The target was an aspartyl protease from the cyanobacterial group Oscillatoriophycideae, and the sequence used may represent a single domain of it. The site comprised exposed β-strands, a short helix and neighbouring loops, with both nonpolar and charged side chains.

Target sequence: MIQGEFNNRGELFFEVGLISADGEIVPVMAMLDTGFTGWLAIDNQDADSLGWRNYNYTRDMQTARGEAQFNLYEGKVVIEEEEFTVEVLGGNELVNIILGVLWLRTKRLVVDFPMGVLTLG

Starting 70-residue minibinder: SFEGETEKEEAKHRLTNGLNFAFIRFHKALDESEAFKKAMSGKSKEEVEEVLEILKKFHKEFIEEVKAAN

Backbone model:
């Protein structure tokens, strides 16, 4: 179970690890967005910097800004010392690193604004 | 304003994420750097690895300072 942070707009942030191809763990603040129907979305340049395998395929996804095209990568995420190999969507001009809804198939999200509780685990 | 404070916190997340990615790029570039190879000339593999670990430690400490800054 990891603790997260709310912002004043009610957005949900968690610190997670991204594992580079060289085995380095890169801590990042990522926004949990249940409207993203995947595992992870990040900027293409950051995925490339991590050395993640680019499958050379693209996927069209509906976003708040309309339909956008994403590159497909294989990436590794660390949550609570547990490693996950997941499909990653690489996009351009992404403001945040995004954790999608698929994490919630095996992890419980608790969002309690009145009590100030935000956990994932 | 409250929204200004939220934007400042979000800017910190983007900054620390960006610094972490910049360090990864720097660390990779360092392995190919002639200046680094020259500076490490005569050091054992273990000594070079110790220098790289010190750089990682400094980077982590800098990230914590950025997180703590107002």
């Amino acid at each position: 179970m990891i603790q997260g942070e709310f912002n004043n707009r009610g957005e949900l942030f968690f610190e997670v690890g991204l594992i580079s191809a060289d085995g380095e763990i890169v801590p990042v603040m990522a926004m949990l967005d249940t409207g993203f129907t995947g595992w992870l979305a990040i900027d293409n340049q950051d995925a490339d910097s991590l050395g993640w395998r680019n499958y050379n395929y693209t996927r069209d996804m509906q976003t708040a800004r309309g339909e956008a095209q994403f590159n497909l990568y294989e990436g590794k995420v660390v949550i609570e010392e547990e490693e996950f190999t997941v499909e990653v969507l690489g996009g351009n001009e992404l403001v945040n690193i995004i954790l999608g809804v698929l994490w919630l198939r095996t992890k419980r999200l608790v969002v309690d604004f009145p009590m100030g509780v935000l956990t994932l685990g | 304003s409250f929204e200004g404070e939220t934007e400042k916190e979000e800017a910190k997340h983007r900054l620390t994420n960006g610094l972490n990615f910049a360090f990864i790029r720097f660390h990779k570039a360092l392995d190919e750097s002639e200046a680094f190879k020259k500076a490490m000339s005569g050091k054992s593999k273990e000594e070079v690895e110790e220098v790289l670990e010190i750089l990682k430690k400094f980077h982590k400490e800098f990230i914590e300072e950025v997180k703590a800054a107002n």

All structures and binding effects were obtained by computation rather than by measurement. The binder met the site mainly through helix 1, which held every mutated position except K56 in helix 3. Each candidate was built from and compared with the current lead, initially the starting design. Residues belong to the binder unless labelled as the target's.

## Candidate 1: N17→W/F21→R

N17 lay against target V28 and hydrogen-bonded to the backbone of target M29, while F21 contacted target V28, D46, L50 and I97. Under N17→W/F21→R, predicted affinity moved downward. No reliable binding pose emerged. Losing the hydrogen bond or placing a charge among nonpolar side chains could each have been responsible.

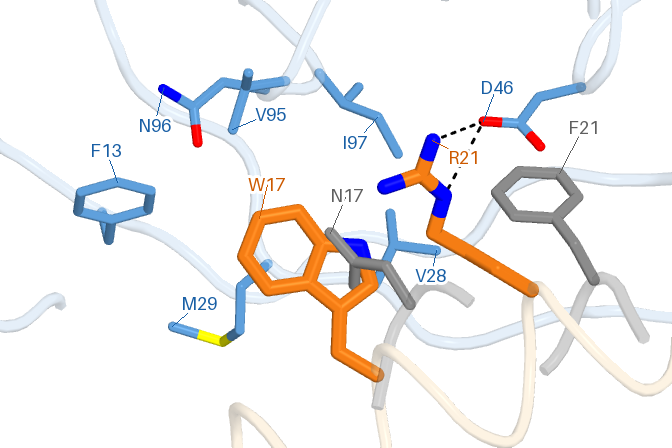
N17→W/F21→R near target V28, M29, D46 and I97, with old side chains in gray, new ones in orange and target residues in blue. Dashes in these pictures mark polar contacts in a single prediction; the text counts only contacts that most of the models share.

## Candidate 2: E10→R/K28→Q

E10 formed a salt bridge with target R9 but sat near the like-charged target E11, and K28 hydrogen-bonded to the backbone of target S49. The prediction was that E10→R/K28→Q left binding essentially unchanged, and the pair was not kept. Q28 preserved the hydrogen bond. R10 paired with target E11 but lay close to target R9, probably exchanging one mix of attraction and repulsion for another.

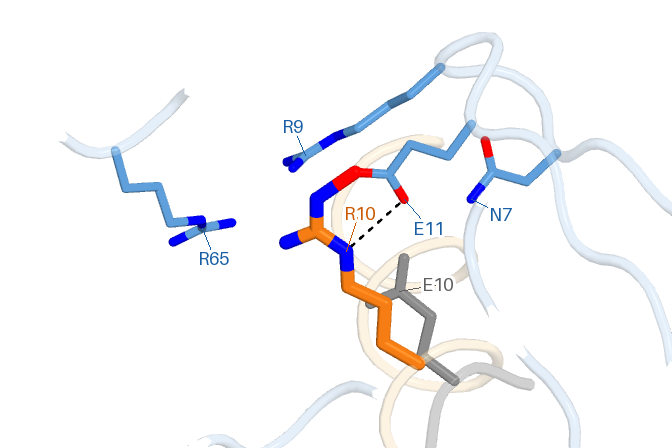
E10→R with target N7, R9, E11 and R65.

## Candidate 3: H27→L

H27 had no persistent contact with the target. Adding H27→L was predicted to make binding tighter, and this candidate became the current lead. L27 had no persistent contact either, so the contacts did not explain the gain. Leucine favors helices and may have stabilized the binder itself.

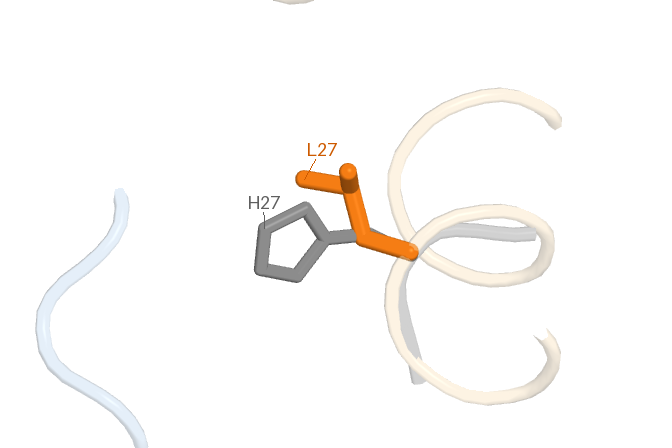
H27→L, with no target residue near enough to be drawn.

## Candidate 4: N17→A

N17→A removed the amide of a residue that touched target V28 and bonded to the backbone of target M29. The computed effect was strongly unfavorable. The binder could no longer be placed with confidence. Since alanine is unlikely to clash or disrupt a helix, the loss suggested that the asparagine's own interactions helped anchor the binder.

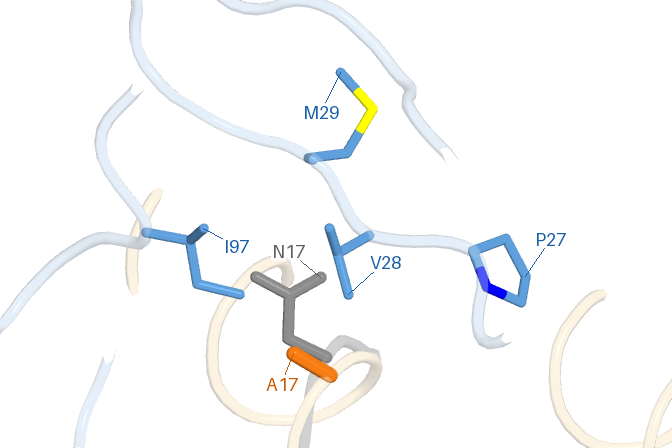
N17→A beside target P27, V28, M29 and I97.

## Candidate 5: E10→R/F21→R

Arginine replaced both E10, the partner of target R9, and F21, which rested on target V28, D46, L50 and I97. Compared with the current lead, this candidate showed a large loss of predicted affinity. Its pose was uncertain. E10→R had been tolerated in candidate 2, albeit alongside another mutation, so a charge on the largely nonpolar patch was the likelier cause.

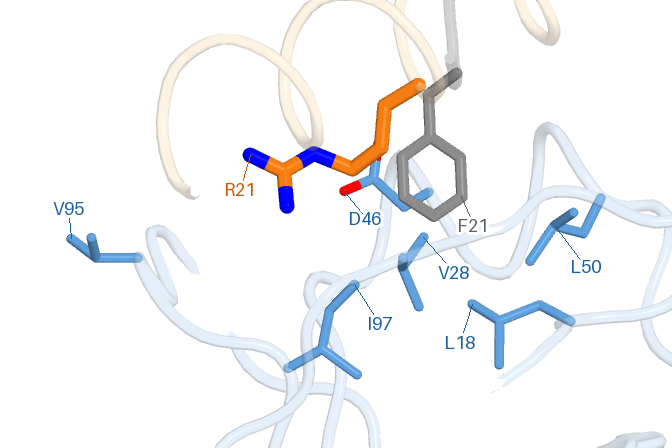
F21→R among target L18, V28, D46, L50 and I97.

## Candidate 6: N20→Y/K56→E

N20 contacted target P27 and hydrogen-bonded to its backbone, and K56 formed a salt bridge with target E24. Under N20→Y/K56→E, modelled affinity fell sharply. No dependable complex was obtained. Tyrosine probably could not reproduce the short amide's bond, and glutamate would be expected to repel target E24, but the effects were not separated.

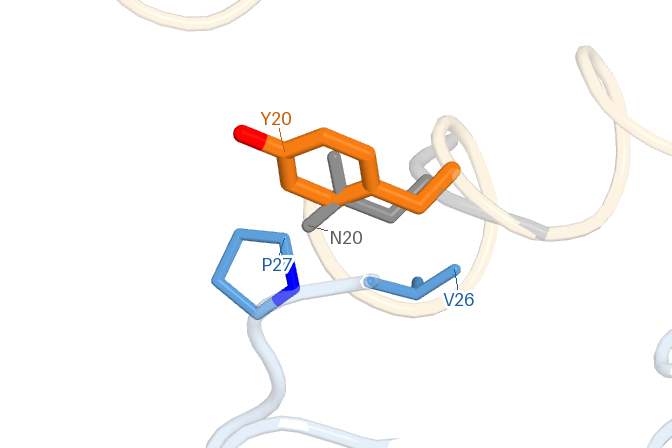
N20→Y beside target V26 and P27.

## Candidate 7: N20→I/K28→Y

In the current lead, N20 bonded to the backbone of target P27, whereas K28 only grazed target D48. The calculations indicated that N20→I/K28→Y greatly weakened binding. The binder's placement was unresolved. Isoleucine cannot form a side-chain hydrogen bond, a plausible cause, although the bulk of Y28 may also have mattered.

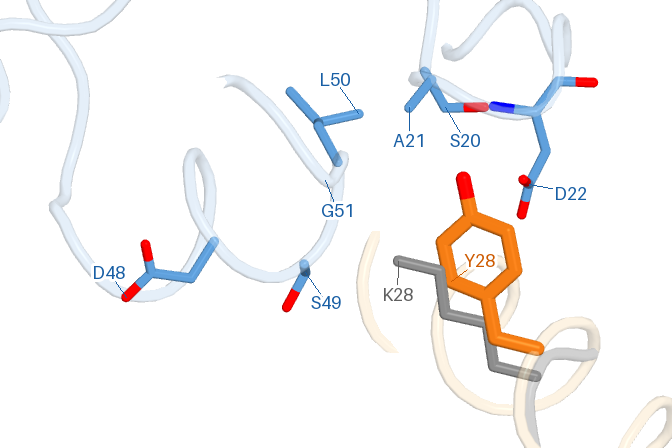
K28→Y, with the variant overlaid on the earlier design's pose, near target D22, D48, S49 and L50.

## Candidate 8: E9→Y/F21→Y

E9 lightly touched target N7 and N8, and F21 sat against target V28, D46, L50 and I97. Introducing tyrosine at both positions was expected to make binding much weaker. No trustworthy pose was found. A hydroxyl is costly to bury among nonpolar residues, which pointed toward position 21, though this pair alone could not establish that.

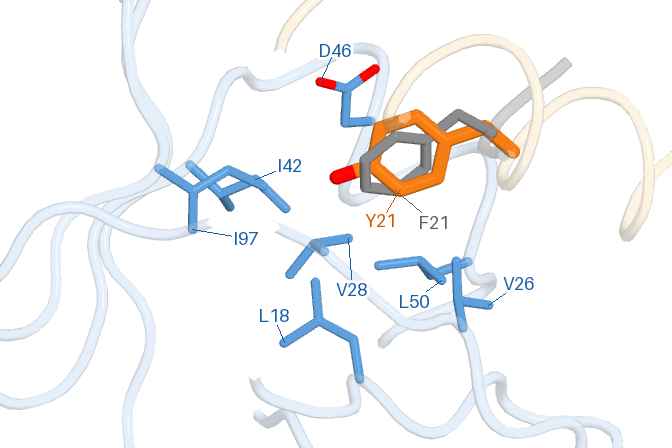
F21→Y among target L18, V28, D46, L50 and I97.

## Candidate 9: E9→V/H13→K

E9 skimmed target N7 and N8, and H13 lay across target F13 and M29. E9→V/H13→K had no appreciable computed effect and was not carried forward. V9 made no lasting contact, while K13 retained the histidine's partners, probably through the nonpolar stem of its side chain. Nearby, T6 gained a hydrogen bond to target N8 and E10 lost its salt bridge, changes that may have offset each other.

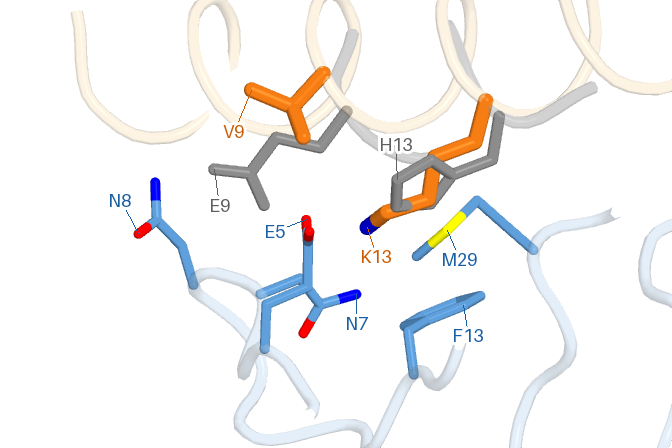
E9→V/H13→K with target E5, N7, N8, F13 and M29.

## Candidate 10: N17→Y/K56→I

N17 engaged target V28 and the backbone of target M29, and K56 paired with target E24. Relative to the current lead, the binder carrying N17→Y/K56→I showed a severe loss of predicted affinity. It had no well-defined pose. Removal of the asparagine may have sufficed, as with alanine, and giving up the salt bridge could have added to the cost.

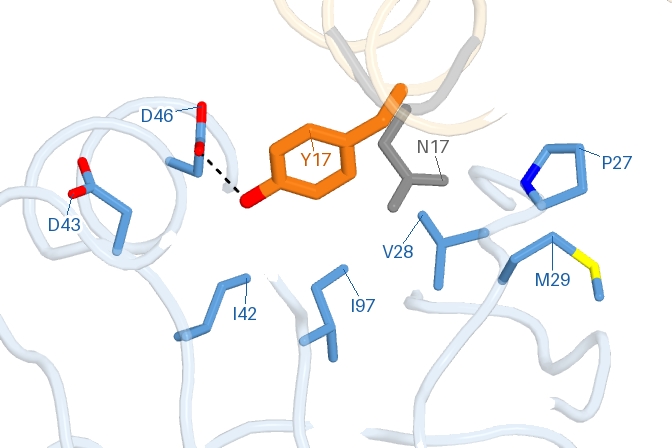
N17→Y near target P27, V28, M29, D46 and I97.

## Candidate 11: T6→Y/F21→H

T6 rested against target loop residues N7 and R9, and F21 covered target V28, D46, L50 and I97. Under T6→Y/F21→H, computed affinity dropped steeply. The model was too uncertain to assign contacts. Histidine is smaller and more polar than phenylalanine and probably suited the patch poorly, although an effect of Y6 was not excluded.

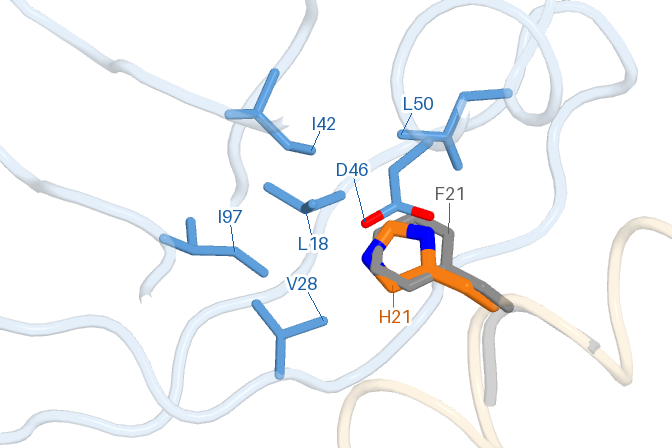
F21→H among target L18, V28, D46, L50 and I97.

## Candidate 12: T6→K/F21→K

Lysine replaced T6, next to target N7 and R9, and F21, on the patch around target V28 and L50. The pair was predicted to weaken binding greatly. No credible bound arrangement resulted. Any attraction between K21 and target D46 apparently did not compensate for the lost ring, and target R9 may also have repelled K6.

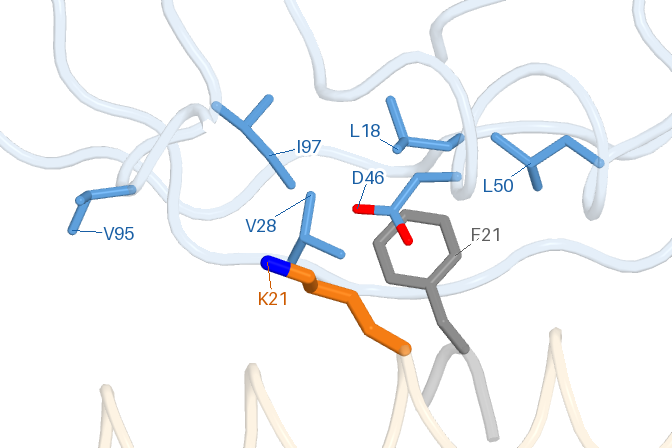
F21→K with target L18, V28, D46, L50 and I97.

## Candidate 13: H13→I/D31→K

H13 contacted target F13 and M29, while D31 had no stable target partner. Adding H13→I/D31→K was expected to tighten binding, and both joined H27→L in the current lead. I13 kept the same partners, and K31 made no consistent contact. E9 gained a hydrogen bond to the backbone of target N8 and F21 reached target L18, while R14 left target V95. Isoleucine may have better matched its nonpolar neighbours, or lysine the acidic target; neither was tested alone.

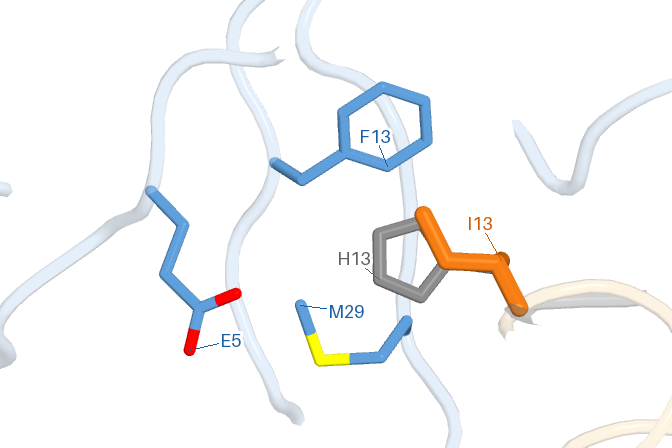
H13→I beside target E5, F13 and M29.

## Candidate 14: F21→Y

F21→Y added a single hydroxyl to the ring that now touched target L18, V28, D46, L50 and I97. The modelled effect was highly unfavorable. Y21 stayed on target D46 and L50 but lost target L18, V28 and I97, suggesting that the polar group kept the ring from settling into the nonpolar patch. This mutation could therefore have accounted for candidate 8.

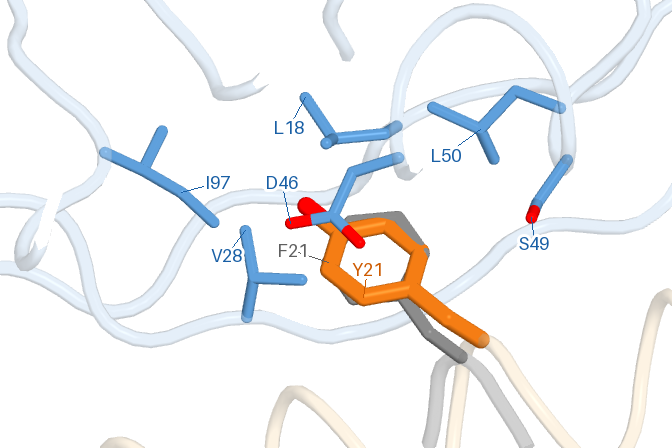
F21→Y with target L18, V28, D46, S49, L50 and I97.

## Candidate 15: E5→D/I24→W

E5 made marginal contact with target N8, and I24 lay on target E24 and V26. Compared with the current lead, E5→D/I24→W gave little change in predicted affinity and was not retained. D5 remained marginal, while W24 spread farther, onto target S20, S49 and L50. F21 exchanged target I97 for target V26, and K67 lost its salt bridge to target E15, so shifts elsewhere may have cancelled any benefit of the larger ring.

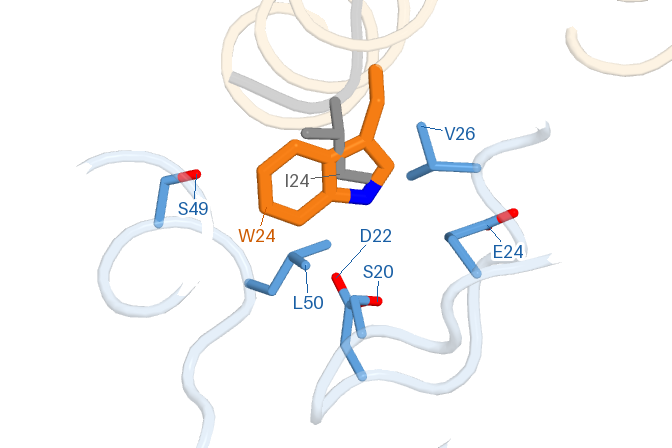
I24→W among target S20, E24, V26, S49 and L50.

## Candidate 16: E10→S/I24→N

E10 was attracted to target R9 but close to the acidic target E11, and I24 contacted target E24 and V26. Under E10→S/I24→N, predicted affinity moved upward, and this candidate became the current lead. S10 only brushed target N7 and R9. N24 kept target V26, which F21 now also reached, while R25 lost a hydrogen bond to target S49. The contacts offered no clear explanation, though relief of repulsion at position 10 or a more polar edge at position 24 may have helped.

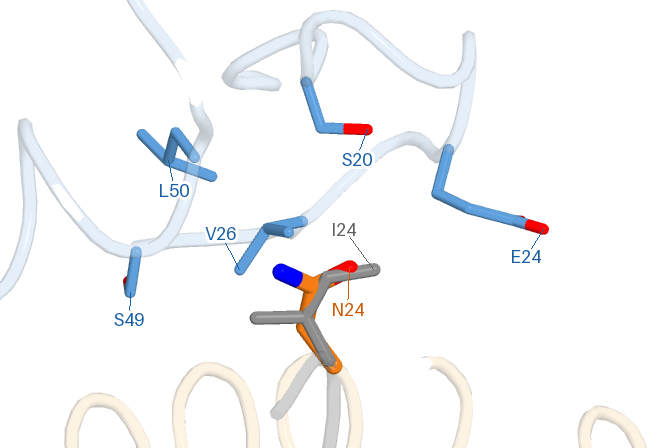
I24→N near target S20, E24, V26, S49 and L50.

## Candidate 17: N20→L

N20→L put a nonpolar side chain of similar size in place of the amide bonded to the backbone of target P27. The model indicated that this weakened binding severely. L20 still touched target P27 but lacked the hydrogen bond, and F21 lost target V26. With candidates 6 and 7, this suggested that the position needed the polar bond as well as contact.

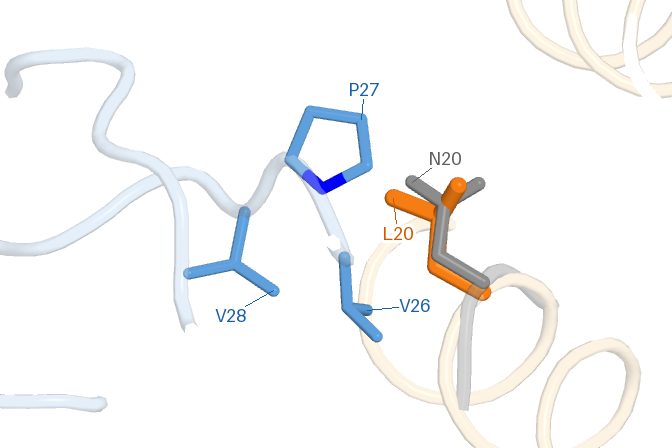
N20→L beside target V26, P27 and V28.

## Candidate 18: F21→W

F21 now contacted target L18, V26, V28, D46, L50 and I97. Enlarging the ring through F21→W was predicted to make binding far weaker. W21 kept all of those partners, so its contacts did not explain the loss. The bulkier indole may have fitted only with strain.

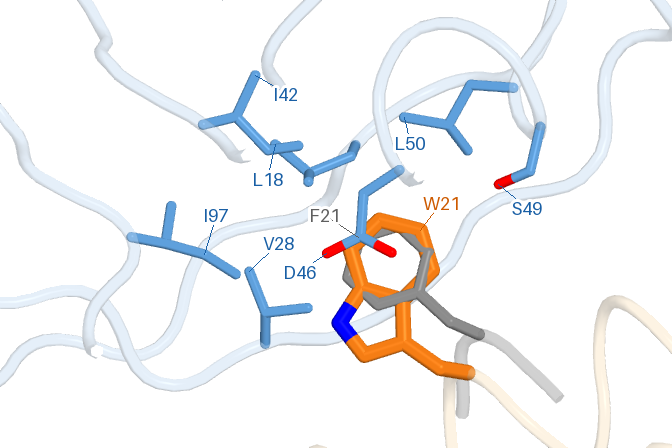
F21→W among target L18, V28, D46, L50 and I97.

## Candidate 19: F21→V

F21→V substituted a small, branched side chain for the ring spanning target L18, V26, V28, D46, L50 and I97. The computed effect was unfavorable, though less so than with tyrosine or tryptophan. V21 touched only target D46 and was probably too short to reach the nonpolar residues.

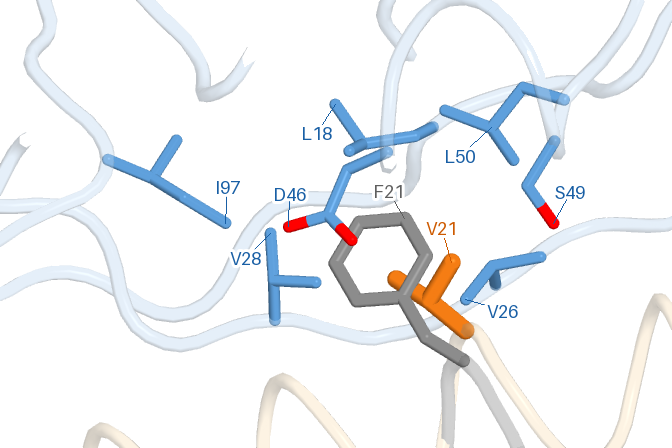
F21→V with target L18, V26, V28, D46, L50 and I97.

## The best design and the target's preferences

Candidate 16 was the best of the series. It carried E10→S/H13→I/I24→N/H27→L/D31→K, had a confidently modelled interface and was predicted to bind far better than the starting design.

Final sequence: SFEGETEKESAKIRLTNGLNFAFNRFLKALKESEAFKKAMSGKSKEEVEEVLEILKKFHKEFIEEVKAAN

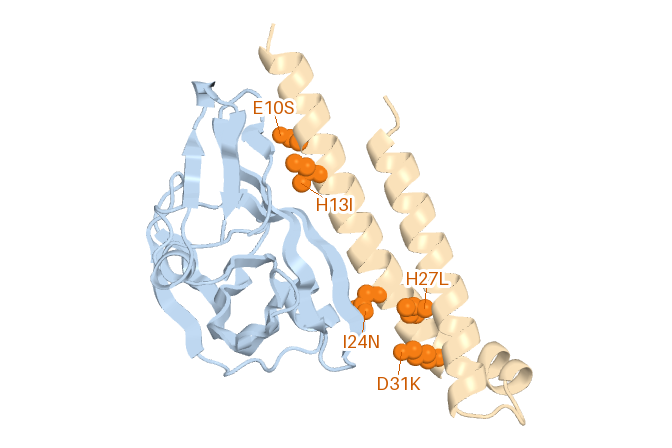
The final complex, with the target in pale blue, the binder in pale orange and side chains that differ from the start as orange spheres.

The predictions favored a helix presenting N17, N20 and F21 on one face. The asparagines hydrogen-bonded to the strand backbone at target M29 and P27, respectively, and every candidate that replaced either fared worse. Phenylalanine suited the patch formed by target L18, V26, V28, L50 and I97 beside target D46. Tyrosine, tryptophan and valine were each disfavored there, as were all pairs that introduced histidine, lysine or arginine at that position.

Around this core, the favored design placed nonpolar I13 on target F13 and M29 and small polar residues at positions 10 and 24, with leucine at the noncontacting position 27. Basic side chains met the target's acidic rim: R25 paired with target D46, and both K31 and K56 paired with target E24 in the final model, although their separate contributions were not isolated. Extra bulk at position 24 and charge reversal at position 10 brought no predicted gain in the pairs tested. Overall, the predictions favored adjusting these surrounding positions while avoiding loss of either backbone hydrogen bond or any change in the size or polarity of F21.